# Designing an antibody Fv against an MPN domain-containing protein

The target is an MPN domain-containing protein from Geodermatophilus sp. LHW52908.

Target sequence: MMMRPRQLQLPQSVLSHVVQHAERQGAGEVVGLLGGNEEGGRLVARCAVPLTNLAKGRVFIADPYEQFVGIQRLKRRGLELVGIYHSHPGGTPILSPADRVFAMDWNCVHLVVASQEVGRRLWRTGAWLTDSGALHPISVEVMADR

Starting Fv, numbered sequentially along each chain: VH: DVQLQESGPGLVKPSQSLSLTCSVTGYSSRSFNLWNWIRQFPGNKLEWMGYIVYDDYTEYNPSLKNRVSITRDTSKNQFFLKLNSVTAEDTARYYCTRVGISSEYWGQGTLVTVSA VL: DIVMTQSQKFMSTSVGDRVSITCKASQNIQEFLAWYQQKPGQSPKLLIYSADDRNTGVPDRFTGSGSGTDFTLTINNMKSEDLADYFCQQMSPGRSTFGAGTKLELK

This is the structural model for those sequences.
Amino acid sequence: MMMRPRQLQLPQSVLSHVVQHAERQGAGEVVGLLGGNEEGGRLVARCAVPLTNLAKGRVFIADPYEQFVGIQRLKRRGLELVGIYHSHPGGTPILSPADRVFAMDWNCVHLVVASQEVGRRLWRTGAWLTDSGALHPISVEVMADR
Amino acid sequence: DVQLQESGPGLVKPSQSLSLTCSVTGYSSRSFNLWNWIRQFPGNKLEWMGYIVYDDYTEYNPSLKNRVSITRDTSKNQFFLKLNSVTAEDTARYYCTRVGISSEYWGQGTLVTVSA
Amino acid sequence: DIVMTQSQKFMSTSVGDRVSITCKASQNIQEFLAWYQQKPGQSPKLLIYSADDRNTGVPDRFTGSGSGTDFTLTINNMKSEDLADYFCQQMSPGRSTFGAGTKLELK
């Protein structure tokens, strides 16, 4: 059985990069990769890799070649793909129906960052992982950088 | 390991449609899948035709966008190319490719000749 | 749309030589460029991705360099099995374009 992490550890610097990416896009969604490692049943993010979102509006389609290159570069740094993130400006940190279809095809953490209103700086997180053919919420621990 | 196999008619008459299937066998990661159709003309020139990704999002070569469509059947692990209104200039070897997390796979290609 | 130009269609070389194949993009593509090798009767094989990253199993005599618009594939200590067609491919943004190819031949 694949190990089922119970938590995503998200250093403040990594969260800040994700939020900055989302804020620069304004009302549109952003997408990117989370690189890191698994430690003791927890996934520890160590970097964020912004990707180009080819879609418009309230959906995302990551540029597939940027995605491929980003994953190879993580491997070269000794990191794994621990997650993919996207944003819901003016929304909730909950997967939409379309997000759930995407998430079911992946074996990594799905991080959503959301703000209550477009342009607000208060961002909330939600994270999900596939286990036994179903998506499960997992906890996000935002932590000081080391 | 992962294998890709193109299949379809090898001879198509002008003005008809060319339809090809890419079948995937062997072990395959459930993560990122990018599926391309690429063709190679006599004289070795390569042309990217388009791709399809996980949410049926497609991108096509602008020179072909009005004639080409790419679709998939996830239950059969198959991807399809349709090229309408073919002419002799569409004679080529057609490849499907898969770009996954750690690797890129190419089929052997299938020759399609467009001739009366 | 992005045009990828390989200015030399043919290059003559000898075993043991250092060979450099160039590719120019019509606009800045950062490092999103791949190099492929194709031997007669075979499918193209990915050699280099993201301009300078060697794919698994590719000998270290193959190196990629460049960014932006100017890219180079270098083969150090050319071997007879390296006689092939070489193609560059723009990988991003969104769409993809191949160069016309460069064929390495013996002098």

All structures and effects described here are computed predictions, and real binding may differ.

## CDR-L2 and CDR-H2

Round 1 changes light-chain D to Q at position 53 in CDR-L2, where the aspartate forms a salt bridge with target R76. Predicted binding is essentially unchanged, and the starting design remains the template. Glutamine hydrogen-bonds to R76 and lies against it, which suggests that a neutral polar partner can stand in for the charge.

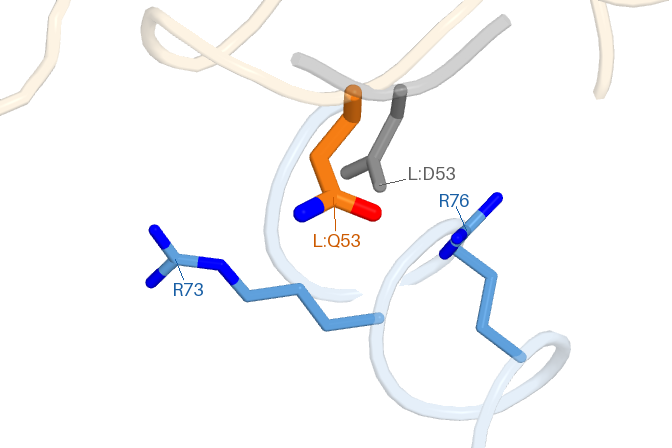
Light-chain D to Q at position 53 near target R73 and R76, with the old side chain gray, the new one orange and target residues blue. The close-ups each come from a single predicted structure, whose polar contacts are dashed; the text counts only contacts that most of the models share.

Round 2 combines heavy-chain Y to H at position 54 with heavy-chain G to D at position 100. The tyrosine, in CDR-H2, rests on target I61 and F102, while the glycine, in CDR-H3, grazes target F68. Predicted binding is stronger, and this design becomes the template. Histidine keeps the F102 contact, and aspartate still only grazes F68. Elsewhere, heavy-chain F32 reaches target P64, and the heavy-chain I101 backbone hydrogen-bonds to target K75. The loops may be better seated, but neither mutation can be credited alone.

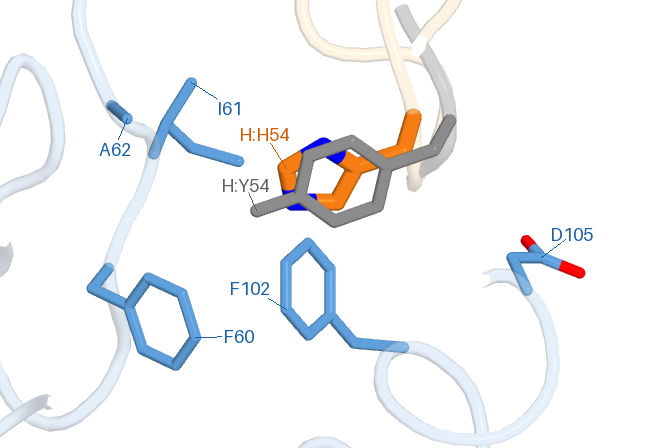
Heavy-chain Y to H at position 54, with target I61, F102 and nearby residues.

## Around target residues D63 to F68

Round 3 makes light-chain S to N at position 92, a CDR-L3 serine that hydrogen-bonds to target D63 and E66. The mutation is predicted to diminish binding and is dropped. Asparagine merely brushes E66. Although also polar, its longer amide may fit this spot less well than a compact hydroxyl.

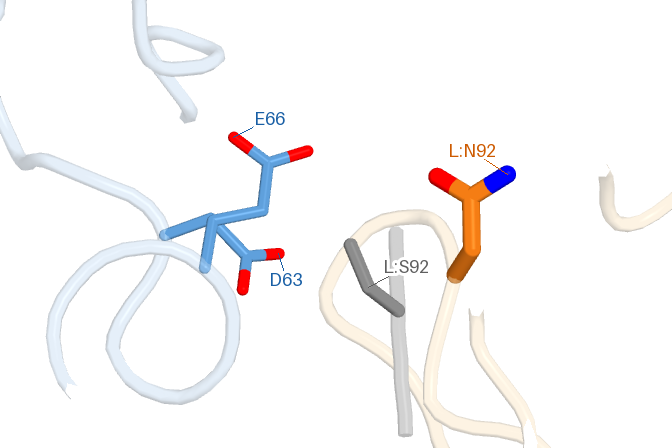
Light-chain S to N at position 92, with target D63 and E66.

In round 4, heavy-chain F to N at position 32 accompanies heavy-chain V to A at position 99. The CDR-H1 phenylalanine sits against target P64, Q67 and W106, and the CDR-H3 valine against target F68. Predicted binding is reduced, so the template stays. Asparagine hydrogen-bonds to Q67 but gives up P64 and W106, alanine still meets F68, and the backbone bond from heavy-chain I101 to target K75 disappears. Both mutations remove nonpolar surface, a plausible cost that cannot be divided between them.

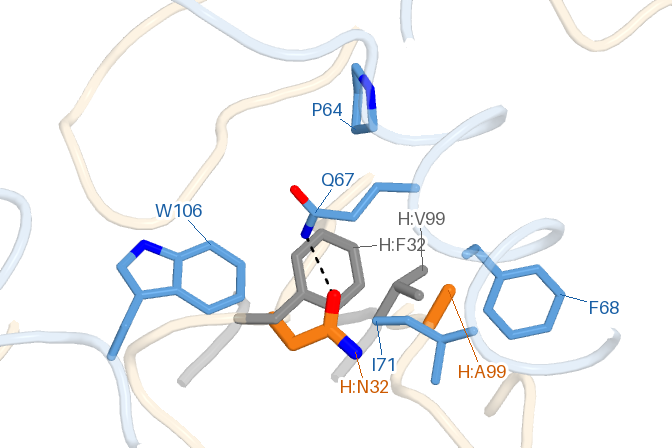
Heavy-chain F to N at position 32 and V to A at position 99, with target P64, Q67, F68, I71 and W106.

Round 5 tests heavy-chain Y to L at position 51, where the CDR-H2 tyrosine lies against target P64. Predicted binding is weaker, and the tyrosine is kept. Leucine hardly reaches P64. Aromatic rings stack well against proline, and the shorter, branched side chain probably cannot supply that flat face.

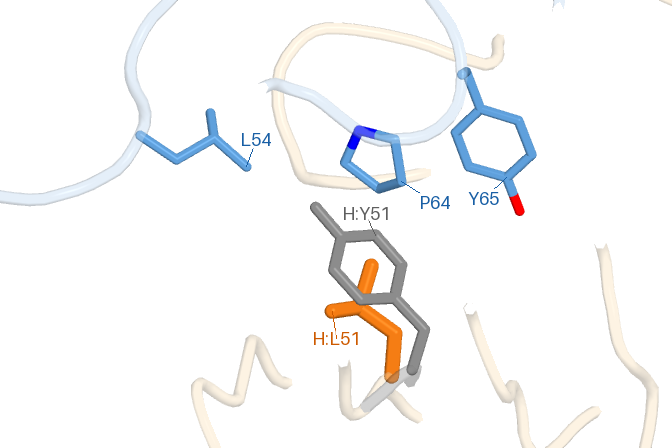
Heavy-chain Y to L at position 51, with target L54, P64 and Y65.

Round 6 pairs heavy-chain N to P at position 36 with light-chain G to I at position 94. The CDR-H1 asparagine hydrogen-bonds to target Y65, and the backbone of the CDR-L3 glycine to target D63. The pair is predicted to be deleterious and is discarded. Neither new residue holds a consistent target contact. Heavy-chain F32 and V53 leave target P64, and light-chain E31 loses its salt bridge to target R73, although new contacts form with target L54, F68 and W106. Both proline and isoleucine restrict the backbone, so either could be displacing its neighbors.

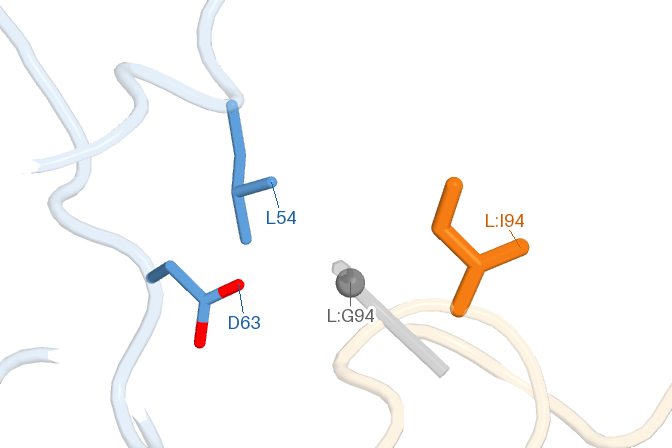
Light-chain G to I at position 94, with target L54 and D63.

Round 7 introduces heavy-chain S to V at position 103, a CDR-H3 residue in only glancing contact with target F68. Predicted binding is reduced, and the template is retained. Valine makes the same marginal contact, so the interface offers no clear explanation.

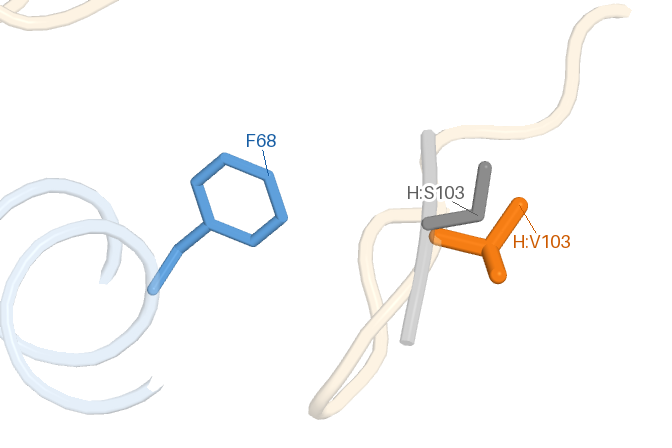
Heavy-chain S to V at position 103, with target F68.

## CDR-L3 and the acidic pair

Round 8 replaces light-chain S with D at position 92, where the serine hydrogen-bonds to target D63 and E66. Predicted binding is weaker, so the serine stays. Aspartate only skims D63, while heavy-chain R30 gains a salt bridge to target D105 and light-chain P93 meets target T52. A negative charge beside acidic residues is likely unfavorable, though the result with asparagine suggests shape also matters.

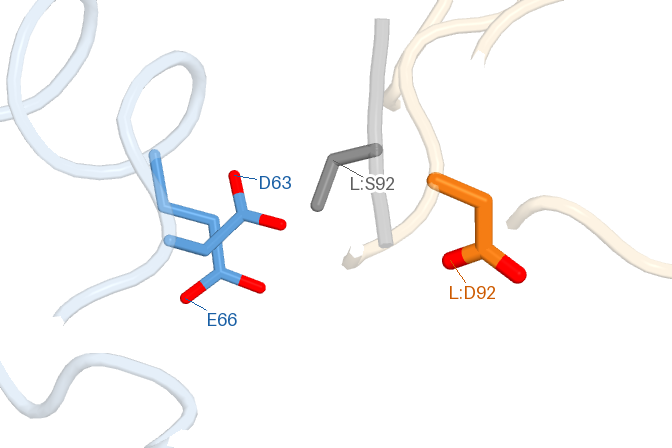
Light-chain S to D at position 92, with target D63 and E66.

Round 9 tries light-chain S to T at position 92, the same hydrogen-bonding partner of target D63 and E66. This mutation is predicted to be roughly neutral, leaving the template as it is. Threonine makes no lasting target contact, but light-chain P93 settles against target T52 and D63. The serine's hydrogen bonds thus appear dispensable, and the site may simply prefer a compact, uncharged residue.

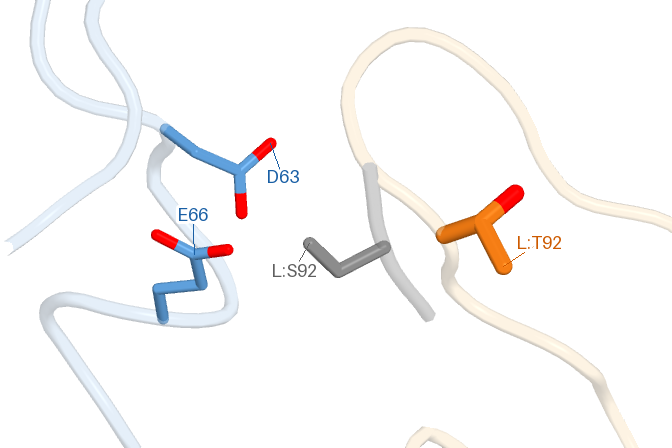
Light-chain S to T at position 92, with target D63 and E66.

Round 10 changes light-chain G to N at position 94, whose backbone hydrogen-bonds to target D63. The change is predicted to diminish binding and is set aside. Asparagine just brushes target L54. Light-chain L46 gains contact with target F68, but light-chain F32 leaves target E66 and light-chain S92 loses its bonds to D63 and E66. Glycine may permit a loop shape that residues with side chains disturb, which would also fit round 6.

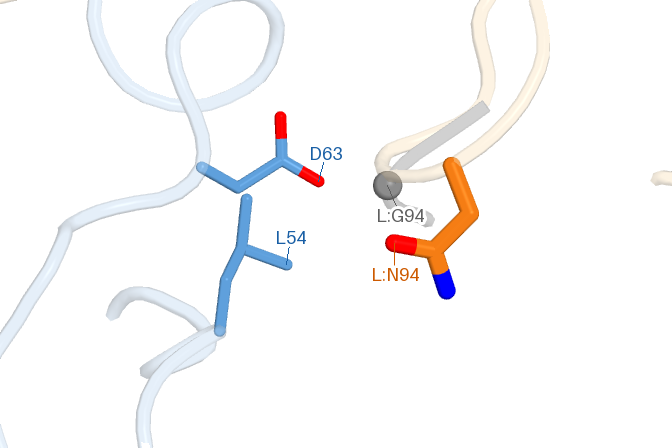
Light-chain G to N at position 94, with target L54 and D63.

## The heavy-chain loops

Round 11 brings together heavy-chain L to Y at position 34 and heavy-chain Y to D at position 57. The CDR-H1 leucine contacts target P64 and Y65, and the CDR-H2 tyrosine covers target L54 and I61. Predicted binding is much weaker, and the template stands. The complex cannot be modelled with confidence, so no new contacts can be assigned. A bulky ring might crowd P64, or a charge might suit the nonpolar L54 and I61 poorly, but the two effects are not separated.

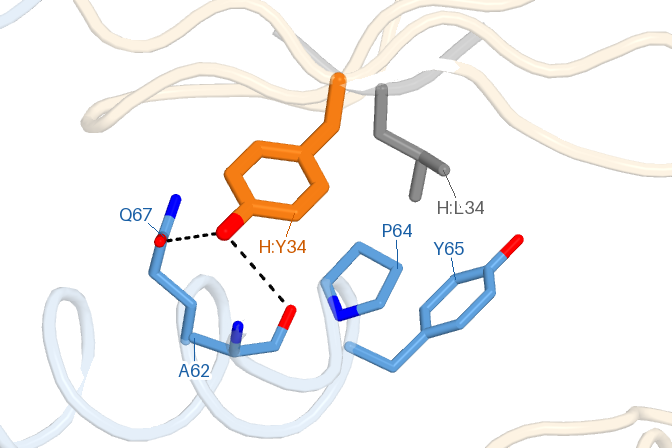
Heavy-chain L to Y at position 34, with target A62, P64, Y65 and Q67.

Round 12 makes heavy-chain I to N at position 101. This CDR-H3 isoleucine leans on target I71, and its backbone hydrogen-bonds to target Q72 and K75. The mutation is predicted to boost binding and joins the template. Asparagine keeps all of these contacts, so they do not explain the gain. Backbone bonds need no particular side chain, and a polar one may be more comfortable if the site is partly exposed.

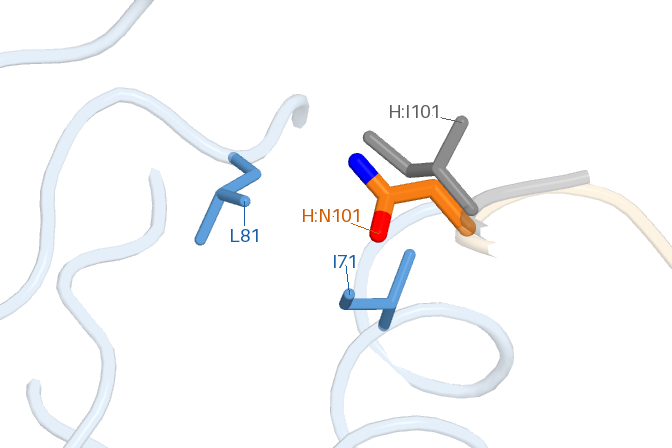
Heavy-chain I to N at position 101, with target I71 and L81.

## The light chain at target D63 and E66

Round 13 repeats light-chain S to D at position 92 on the updated template, where the serine still hydrogen-bonds to target D63 and E66. Predicted binding is reduced, and the mutation is not kept. Aspartate finds no stable partner, and light-chain F32 loses E66. Other contacts appear, between the backbones of heavy-chain S31 and target D105, from heavy-chain H54 to target I61, and from light-chain P93 to D63. As in round 8, they apparently fail to offset an acid placed near acids.

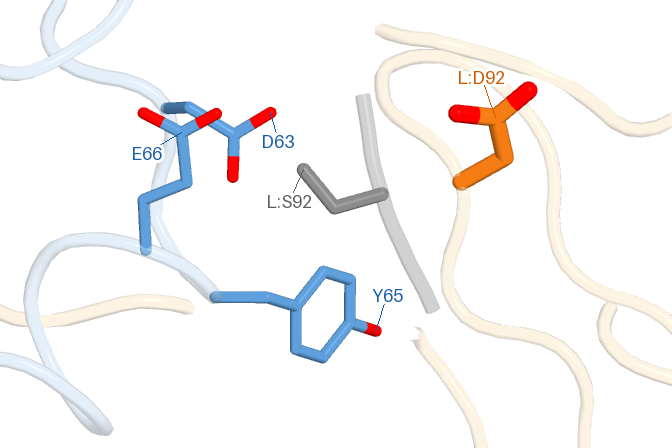
Light-chain S to D at position 92, with target D63, Y65 and E66.

Round 14 tests light-chain F to R at position 32, a CDR-L1 ring that rests against target E66. Predicted binding is improved, making this the new template. Arginine forms salt bridges with target D63 and E66 while lying along target Y65 and E66. Light-chain S92 and G94 lose their hydrogen bonds to the acidic pair. A long, positively charged side chain probably repays that loss by combining charge pairing with surface contact.

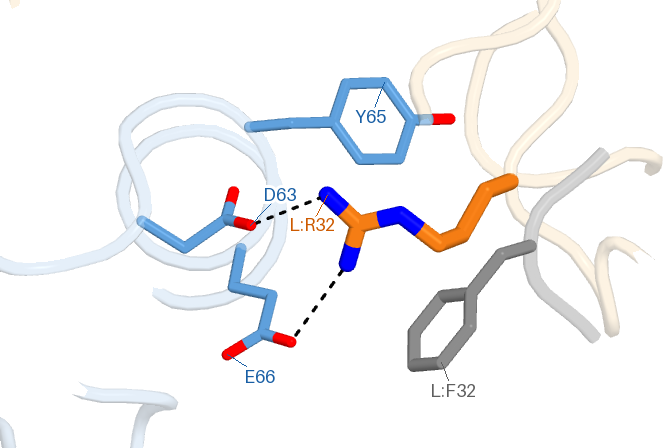
Light-chain F to R at position 32, with target D63, Y65 and E66.

## The heavy chain at the nonpolar surfaces

Round 15 couples heavy-chain F to L at position 32 with heavy-chain D to A at position 100. The phenylalanine contacts target P64, Q67 and W106, and the aspartate lightly touches target F68. Together they are predicted to be strongly deleterious, and neither is adopted. Leucine keeps Q67 and W106 but loses P64, alanine remains marginal at F68, and the heavy-chain N101 backbone loses target K75. Round 4 also loses the P64 and K75 contacts, hinting that the ring helps seat the heavy chain, though the aspartate could matter as well.

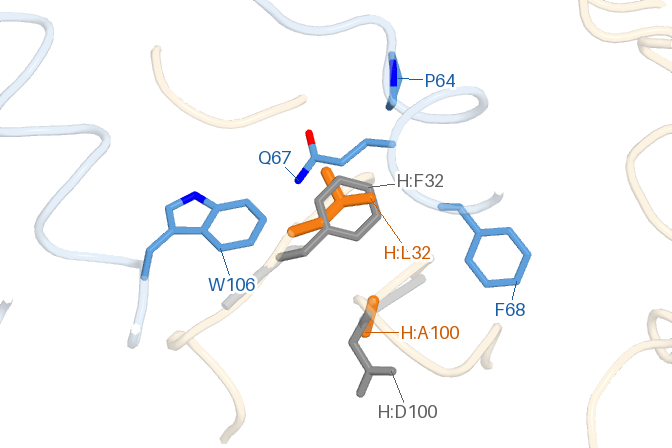
Heavy-chain F to L at position 32 and D to A at position 100, with target P64, Q67, F68 and W106.

Round 16 changes heavy-chain Y to I at position 57, where the ring spans target L54 and I61. Predicted binding is weaker, so the tyrosine remains. Isoleucine keeps I61 but loses L54, suggesting that the site needs reach as well as nonpolar character.

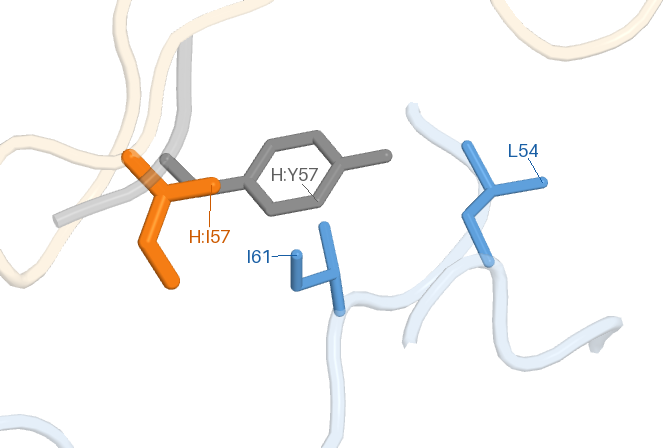
Heavy-chain Y to I at position 57, with target L54 and I61.

## What the target wants

The best design is the round 14 template, with a confidently modelled interface and much stronger predicted binding than the start. It carries heavy-chain H54, D100 and N101 and light-chain R32.

Final sequence: VH: DVQLQESGPGLVKPSQSLSLTCSVTGYSSRSFNLWNWIRQFPGNKLEWMGYIVHDDYTEYNPSLKNRVSITRDTSKNQFFLKLNSVTAEDTARYYCTRVDNSSEYWGQGTLVTVSA VL: DIVMTQSQKFMSTSVGDRVSITCKASQNIQERLAWYQQKPGQSPKLLIYSADDRNTGVPDRFTGSGSGTDFTLTINNMKSEDLADYFCQQMSPGRSTFGAGTKLELK

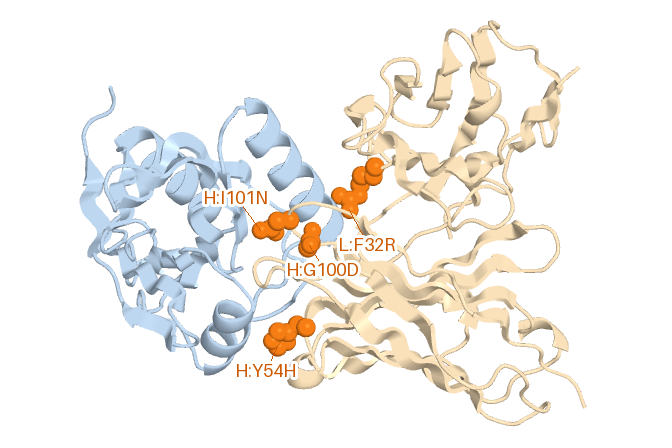
The whole final complex, with the target pale blue, the binder pale orange and side chains that differ from the start as orange spheres.

The predictions favor nonpolar cover for target P64, supplied by heavy-chain F32, L34, Y51 and V53, and a broad ring at heavy-chain 57 across target L54 and I61. The case for aromatics is clearest at heavy-chain 51 and 57, since heavy-chain F32 and L34 change only in paired mutations. Target F68 is covered by heavy-chain V99 and light-chain L46 and Y49, and target Y65 by light-chain R32 and M91.

At the charged patches, they favor arginine at light-chain 32 against target D63 and E66, and either aspartate or glutamine at light-chain 53 against target R76. Asparagine is preferred to isoleucine at heavy-chain 101, whose backbone holds target Q72 and K75. Heavy-chain H54 and D100 are supported only as a pair.

The predictions argue against trading the heavy-chain contact rings for aliphatic side chains, combining tyrosine at heavy-chain 34 with aspartate at 57, or placing valine at heavy-chain 103. In CDR-L3, they favor keeping glycine at light-chain 94 and serine or threonine at light-chain 92, and avoiding asparagine or aspartate at that position beside the target's acidic pair.